# Replacements in a nanobody against a Lentzea protein

The target was a putative peptidoglycan binding domain-containing protein from Lentzea.

Target sequence: MTDDWGDEGELSRSTFPNSSATGIWQKVLYADGYLTVNDIDCRFGPGTESATIRWQAARGLGDDGRVGPLTFGRADNQLRATSDPEIFRYDGTNHDEYFLRVNGRYELFPGHVAYYRSISSAC

Starting nanobody, numbered sequentially along the chain: QVQLQESGGGLVQPGGSLRLSCAASGFTFSTSSMRWYRQAPGEEREFVAFISSDGFLINYADSVKGRFTISRDNGKNTLYLQMNSLKPEDTAVYFCVAGLATGTHSWGQGTQVTVSS

Every structure and effect described here was derived from computational prediction, and none was measured.

## Thr31→Ser

In CDR1 of the binder, Thr31 rested against target Ser83 and was replaced by serine. Of the two, the starting design and this variant, the better predicted binder was the starting design, which remained the incumbent. The variant could not be placed reliably on the target. Serine keeps the hydroxyl but lacks the methyl group, which may have supplied useful packing.

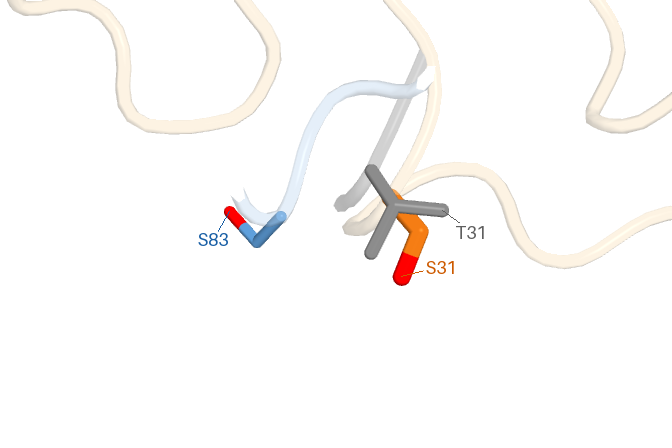
Thr31→Ser beside target Ser83, with the old side chain in gray, the new one in orange and the target residue in blue. These views use one predicted model apiece and draw its polar contacts as dashes; the text goes by what most predictions agree on, which may be fewer bonds.

## Arg35→Met

Methionine replaced Arg35 of CDR1, which formed a salt bridge with target Glu86. Predicted binding trailed far behind that of the incumbent. No dependable binding mode emerged, probably because methionine, though long and flexible, has no charge to pair with the carboxylate.

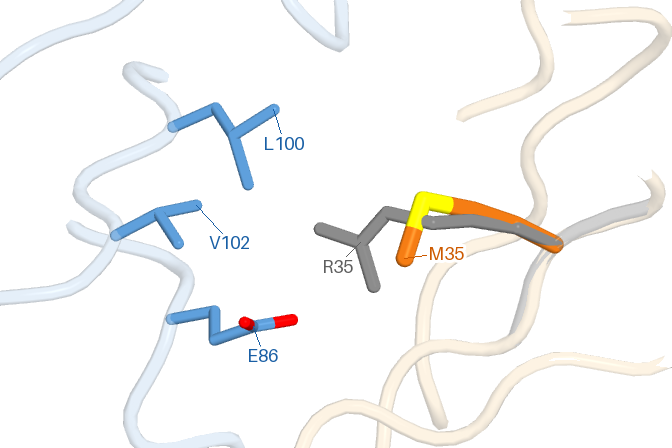
Arg35→Met overlaid on the incumbent's pose, with target Glu86, Leu100 and Val102.

## Arg35→Tyr

The same partner of target Glu86 was changed to tyrosine. This variant was modelled as a much weaker binder than the incumbent. Its position on the target was uncertain; an aromatic ring with a neutral hydroxyl apparently could not stand in for the ion pair.

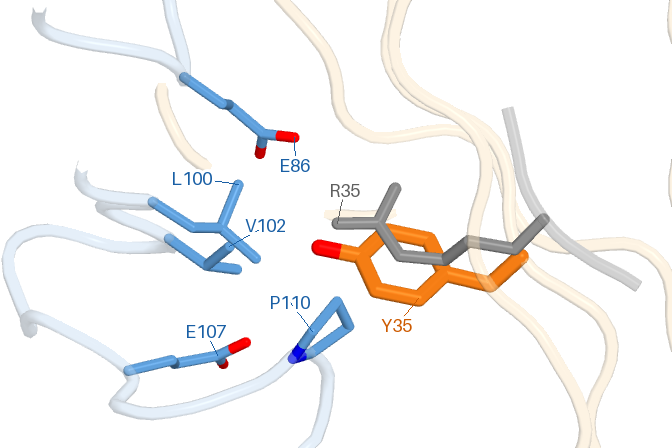
Arg35→Tyr with target Glu86, Leu100, Val102, Glu107 and Pro110.

## Ser53→Asn

Asparagine replaced Ser53 of CDR2, which lay against target Asp84 and hydrogen-bonded to it through both backbone and side chain. The variant was predicted to be affinity-enhancing and became the incumbent.

Asn53 kept the packing and backbone bond with Asp84, while its side chain now bonded to the backbone and side chain of target Ser83. Elsewhere, binder Ser33 gained a hydrogen bond to target Glu86, binder Leu57 settled against target Ile87 and Tyr98, and binder Ser52 lost its packing against Ile87. The amide's longer reach probably helped, as may the neighbouring adjustments.

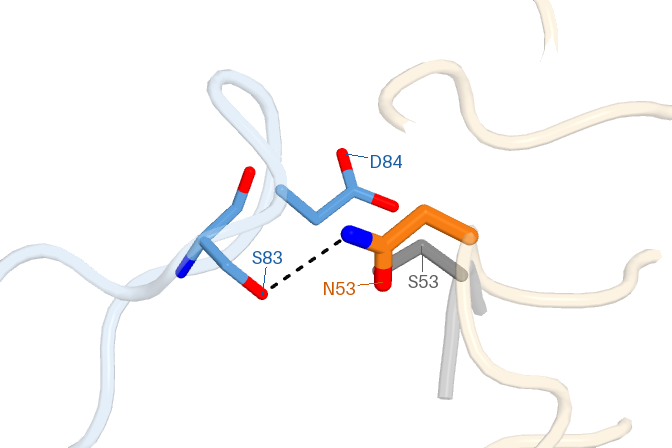
Ser53→Asn with target Ser83 and Asp84.

## Phe56→Met

Phe56 of CDR2, which leaned on the target strand residue Tyr98, was exchanged for methionine. Relative to the incumbent, the replacement was predicted to be detrimental to binding. Met56 made no persistent contact with the target, suggesting that a flexible chain held the tyrosine less well than a flat ring did.

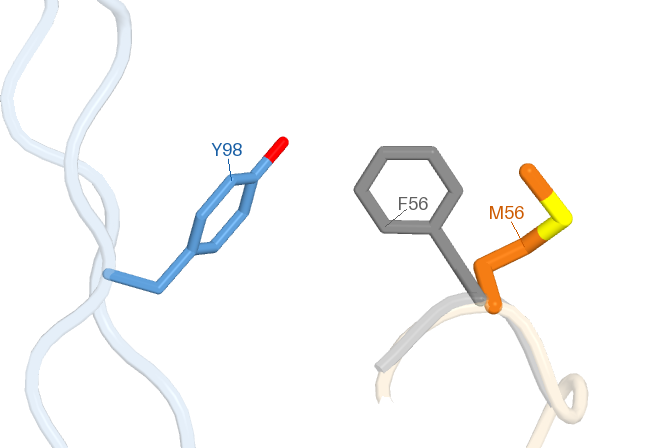
Phe56→Met with target Tyr98.

## Asn53→Tyr

Tyrosine replaced the binder's Asn53, which hydrogen-bonded to target Ser83 and Asp84. Between incumbent and variant, the better computed binder was the incumbent by a wide margin. The variant gave no trustworthy complex. A site that accepted serine and asparagine probably could not fit the ring while preserving its hydrogen bonds.

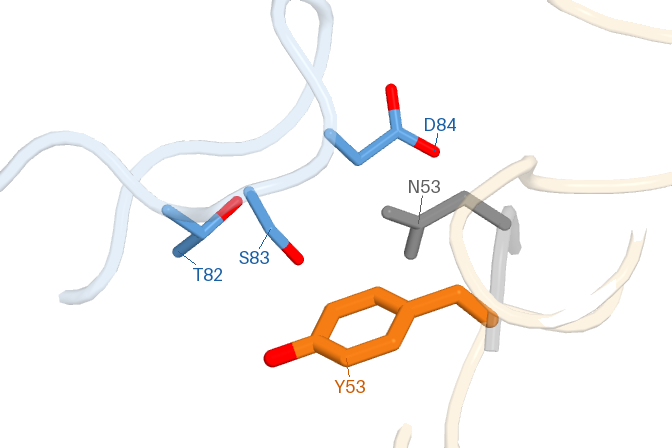
Asn53→Tyr with target Thr82, Ser83 and Asp84.

## Phe56→Asp

Aspartate took the place of binder Phe56, the ring against target Tyr98. Modelled binding fell far short of the incumbent's. The variant's contacts could not be assigned with confidence. It likely lost the aromatic packing and also introduced a charge that would be costly to shield from water.

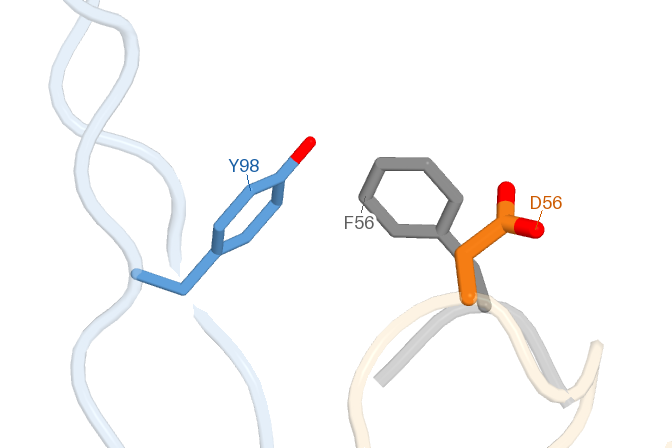
Phe56→Asp with target Tyr98.

## Thr31→Ile

Isoleucine replaced Thr31 of CDR1, which in the incumbent only grazed target Ser83, Asp84 and Pro85. The variant was a stronger predicted binder and became the incumbent, retaining Asn53. Ile31 brushed the same residues just as lightly, so the contacts did not explain the gain. Together with the serine result, it suggested a preference for nonpolar bulk here.

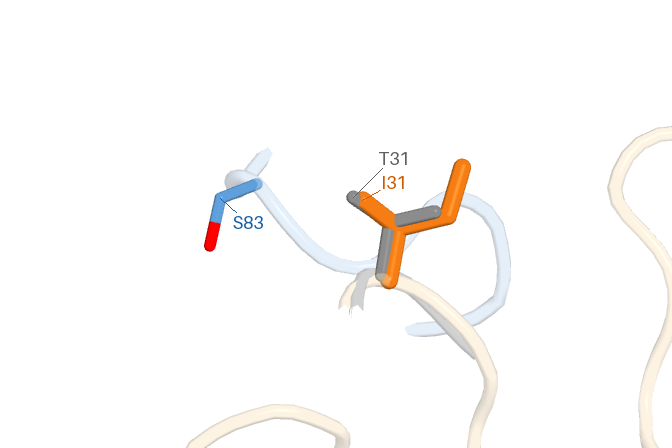
Thr31→Ile with target Ser83.

## Gly99→Lys

Gly99 of CDR3, in marginal contact with target Glu86, was changed to lysine. The prediction classed this variant as strongly affinity-lowering. No reliable arrangement of the complex was found. Although lysine could in principle pair with Glu86, it may have lacked room or disturbed binder Arg35 and His105, which already engaged that carboxylate.

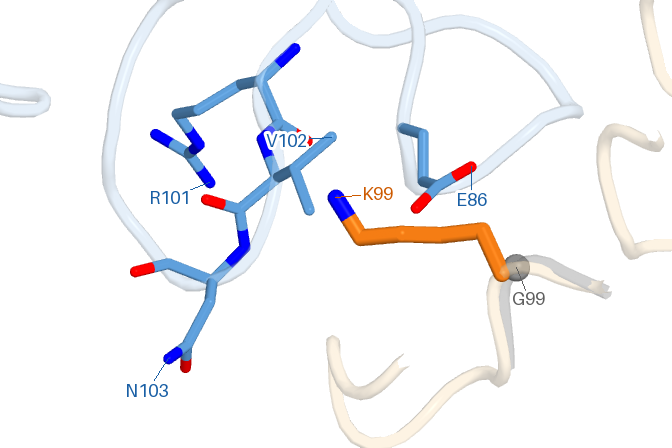
Gly99→Lys overlaid on the incumbent's pose, with target Glu86, Arg101, Val102 and Asn103.

## Ser33→Lys

Lysine replaced Ser33 of CDR1, a hydrogen-bond partner of target Asp84. The replacement was expected to be highly detrimental to binding relative to the incumbent. The binding geometry was left unresolved. A short hydroxyl presumably suited this close approach to the target loop, whereas lysine was too long despite its complementary charge.

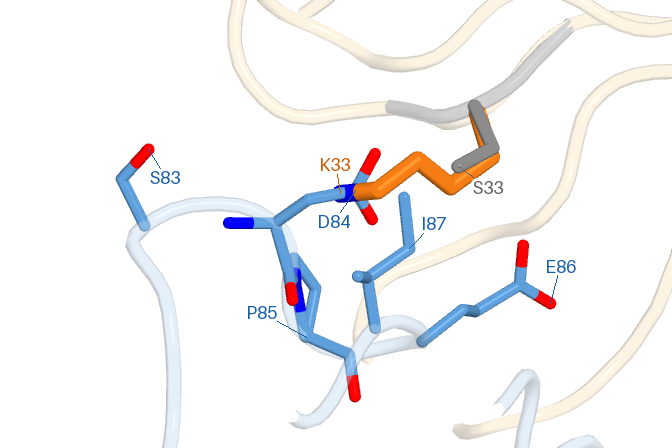
Ser33→Lys overlaid on the incumbent's pose, with target residues Ser83 through Ile87.

## Asn53→Tyr in the Ile31 background

Binder Asn53, still bonded to target Ser83 and Asp84, was again replaced by tyrosine, now with Ile31 present. Of the two designs, the incumbent was by far the better predicted binder. The variant again lacked a credible placement, so the presumed misfit of the ring was not relieved by the change at position 31.

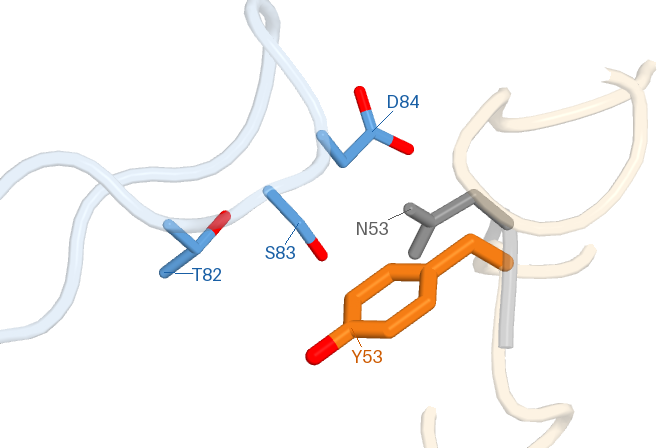
Asn53→Tyr with target Thr82, Ser83 and Asp84.

## Phe56→Ile

Isoleucine was substituted for binder Phe56, which lay against target Tyr98. Computed binding trailed that of the incumbent. Ile56 only skimmed the tyrosine. As with methionine, hydrophobicity without the ring's shape seemed insufficient, although both replacements cost less than aspartate had.

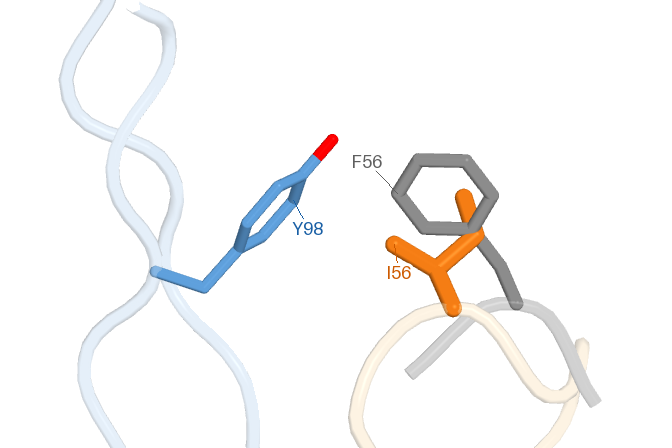
Phe56→Ile with target Tyr98.

## Gly103→Tyr

Tyrosine replaced Gly103 of CDR3, whose backbone hydrogen-bonded to the backbone of target Asn103. The variant was predicted to bind much more weakly than the incumbent. Its orientation on the target was doubtful. Glycine permits close approach and unusual backbone angles, either of which this bond may have required.

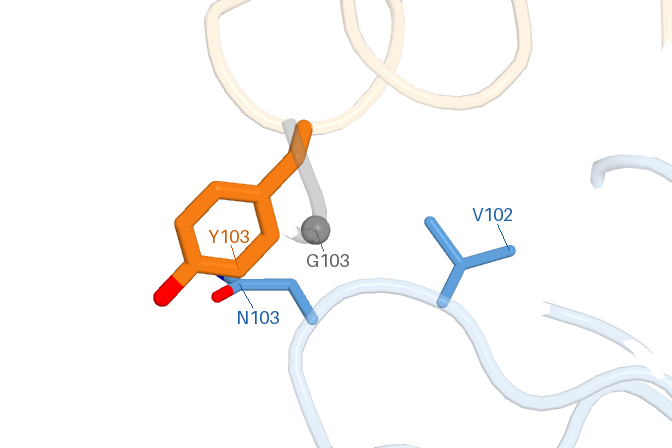
Gly103→Tyr overlaid on the incumbent's pose, with target Val102 and Asn103.

## Arg35→Thr

Binder Arg35, paired with target Glu86, was changed to threonine. This variant was computed to be sharply affinity-lowering. It yielded no well-defined complex. Threonine has neither the reach nor the charge of arginine, and the similar results with methionine and tyrosine pointed to the lost salt bridge as the common cause.

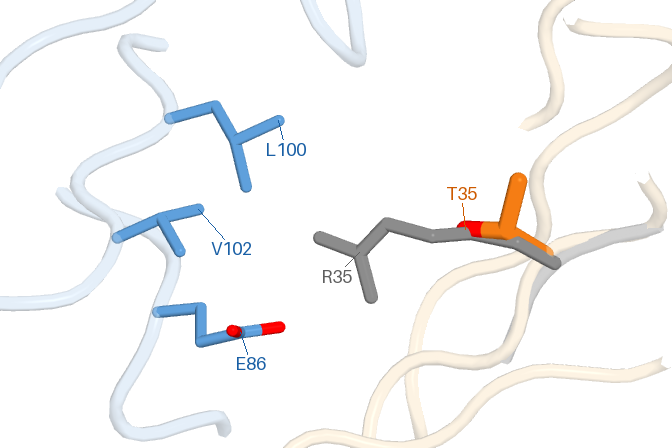
Arg35→Thr overlaid on the incumbent's pose, with target Glu86, Leu100 and Val102.

## Ser52→Trp

Tryptophan replaced Ser52 of CDR2, which made only glancing contact with target Asp84 and Ile87. Relative to the incumbent, the replacement was predicted to be very damaging to binding. No new contacts could be established with confidence. The serine's sparse contacts need not have meant free space, and the indole probably crowded the interface.

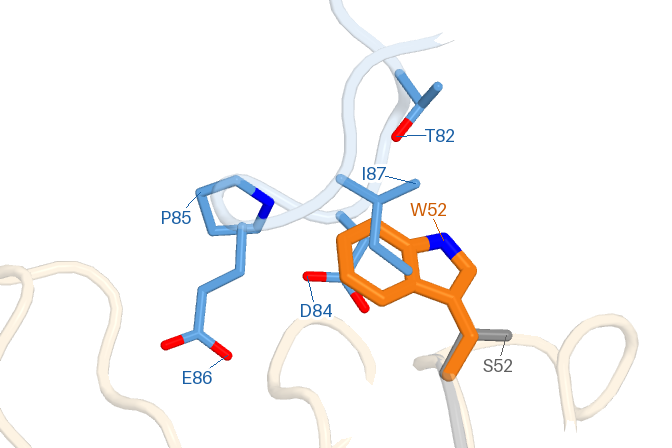
Ser52→Trp overlaid on the incumbent's pose, with target Thr82, Asp84, Pro85, Glu86 and Ile87.

## Asn59→Tyr

Asn59 of CDR2, which sat against target Phe109 and Pro110, was replaced by tyrosine. Between incumbent and variant, the better predicted binder was the variant, which was carried forward. Tyr59 touched the same residues, so the gain involved no new partner. Its ring plausibly matched these nonpolar surfaces better than a small polar amide did.

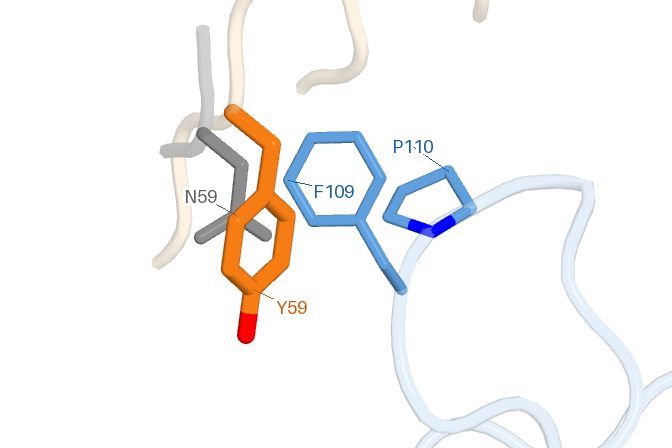
Asn59→Tyr with target Phe109 and Pro110.

## Thr31→Ile/Ser53→Asn/Asn59→Tyr

The best design overall combined these three replacements. It was predicted to bind far better than the starting nanobody, and its interface was modelled with confidence.

Final sequence: QVQLQESGGGLVQPGGSLRLSCAASGFTFSISSMRWYRQAPGEEREFVAFISNDGFLIYYADSVKGRFTISRDNGKNTLYLQMNSLKPEDTAVYFCVAGLATGTHSWGQGTQVTVSS

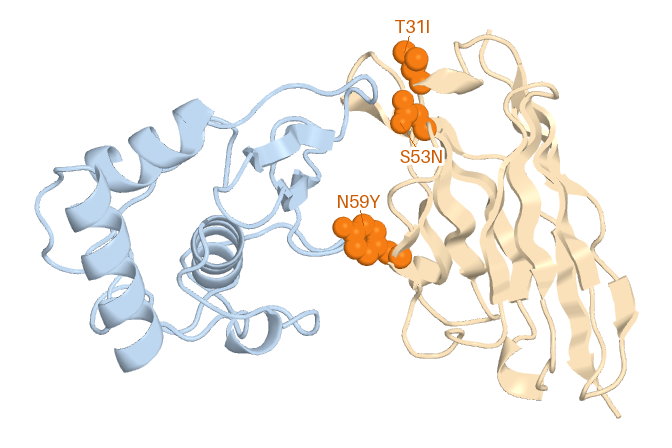
The whole final complex, with the target in pale blue, the binder in pale orange and the Thr31→Ile/Ser53→Asn/Asn59→Tyr side chains as orange spheres.

## What the predictions favored

Along the target loop from Ser83 to Glu86, the predictions favored closely fitted polar groups on the binder: Arg35 for the salt bridge to Glu86, a small Ser33 bonded to Asp84, and Asn53 spanning Ser83 and Asp84. Beside them, nonpolar Ile31 was preferred, and in the final model it rested on target Pro85. In CDR3, glycine was favored over the large residues tried at positions 99 and 103, the latter bonding to the backbone of target Asn103.

On the nonpolar surfaces, aromatic binder residues were favored, with Phe56 against target Tyr98 and Tyr59 against target Phe109 and Pro110. Binder Phe47, Phe50 and Leu57 extended this packing, which also covered target Ile87 and Leu100, and binder His105 engaged target Glu86 and Val102. Those four binder positions were never varied, so their preferences remained untested.

The predictions argued against removing the charge at binder position 35, trimming position 31 to serine, or giving up the ring at 56, especially for an acid. They also disfavored long or bulky side chains at 33, 52, 53, 99 and 103, even where a lysine might have been expected to complement a nearby target carboxylate.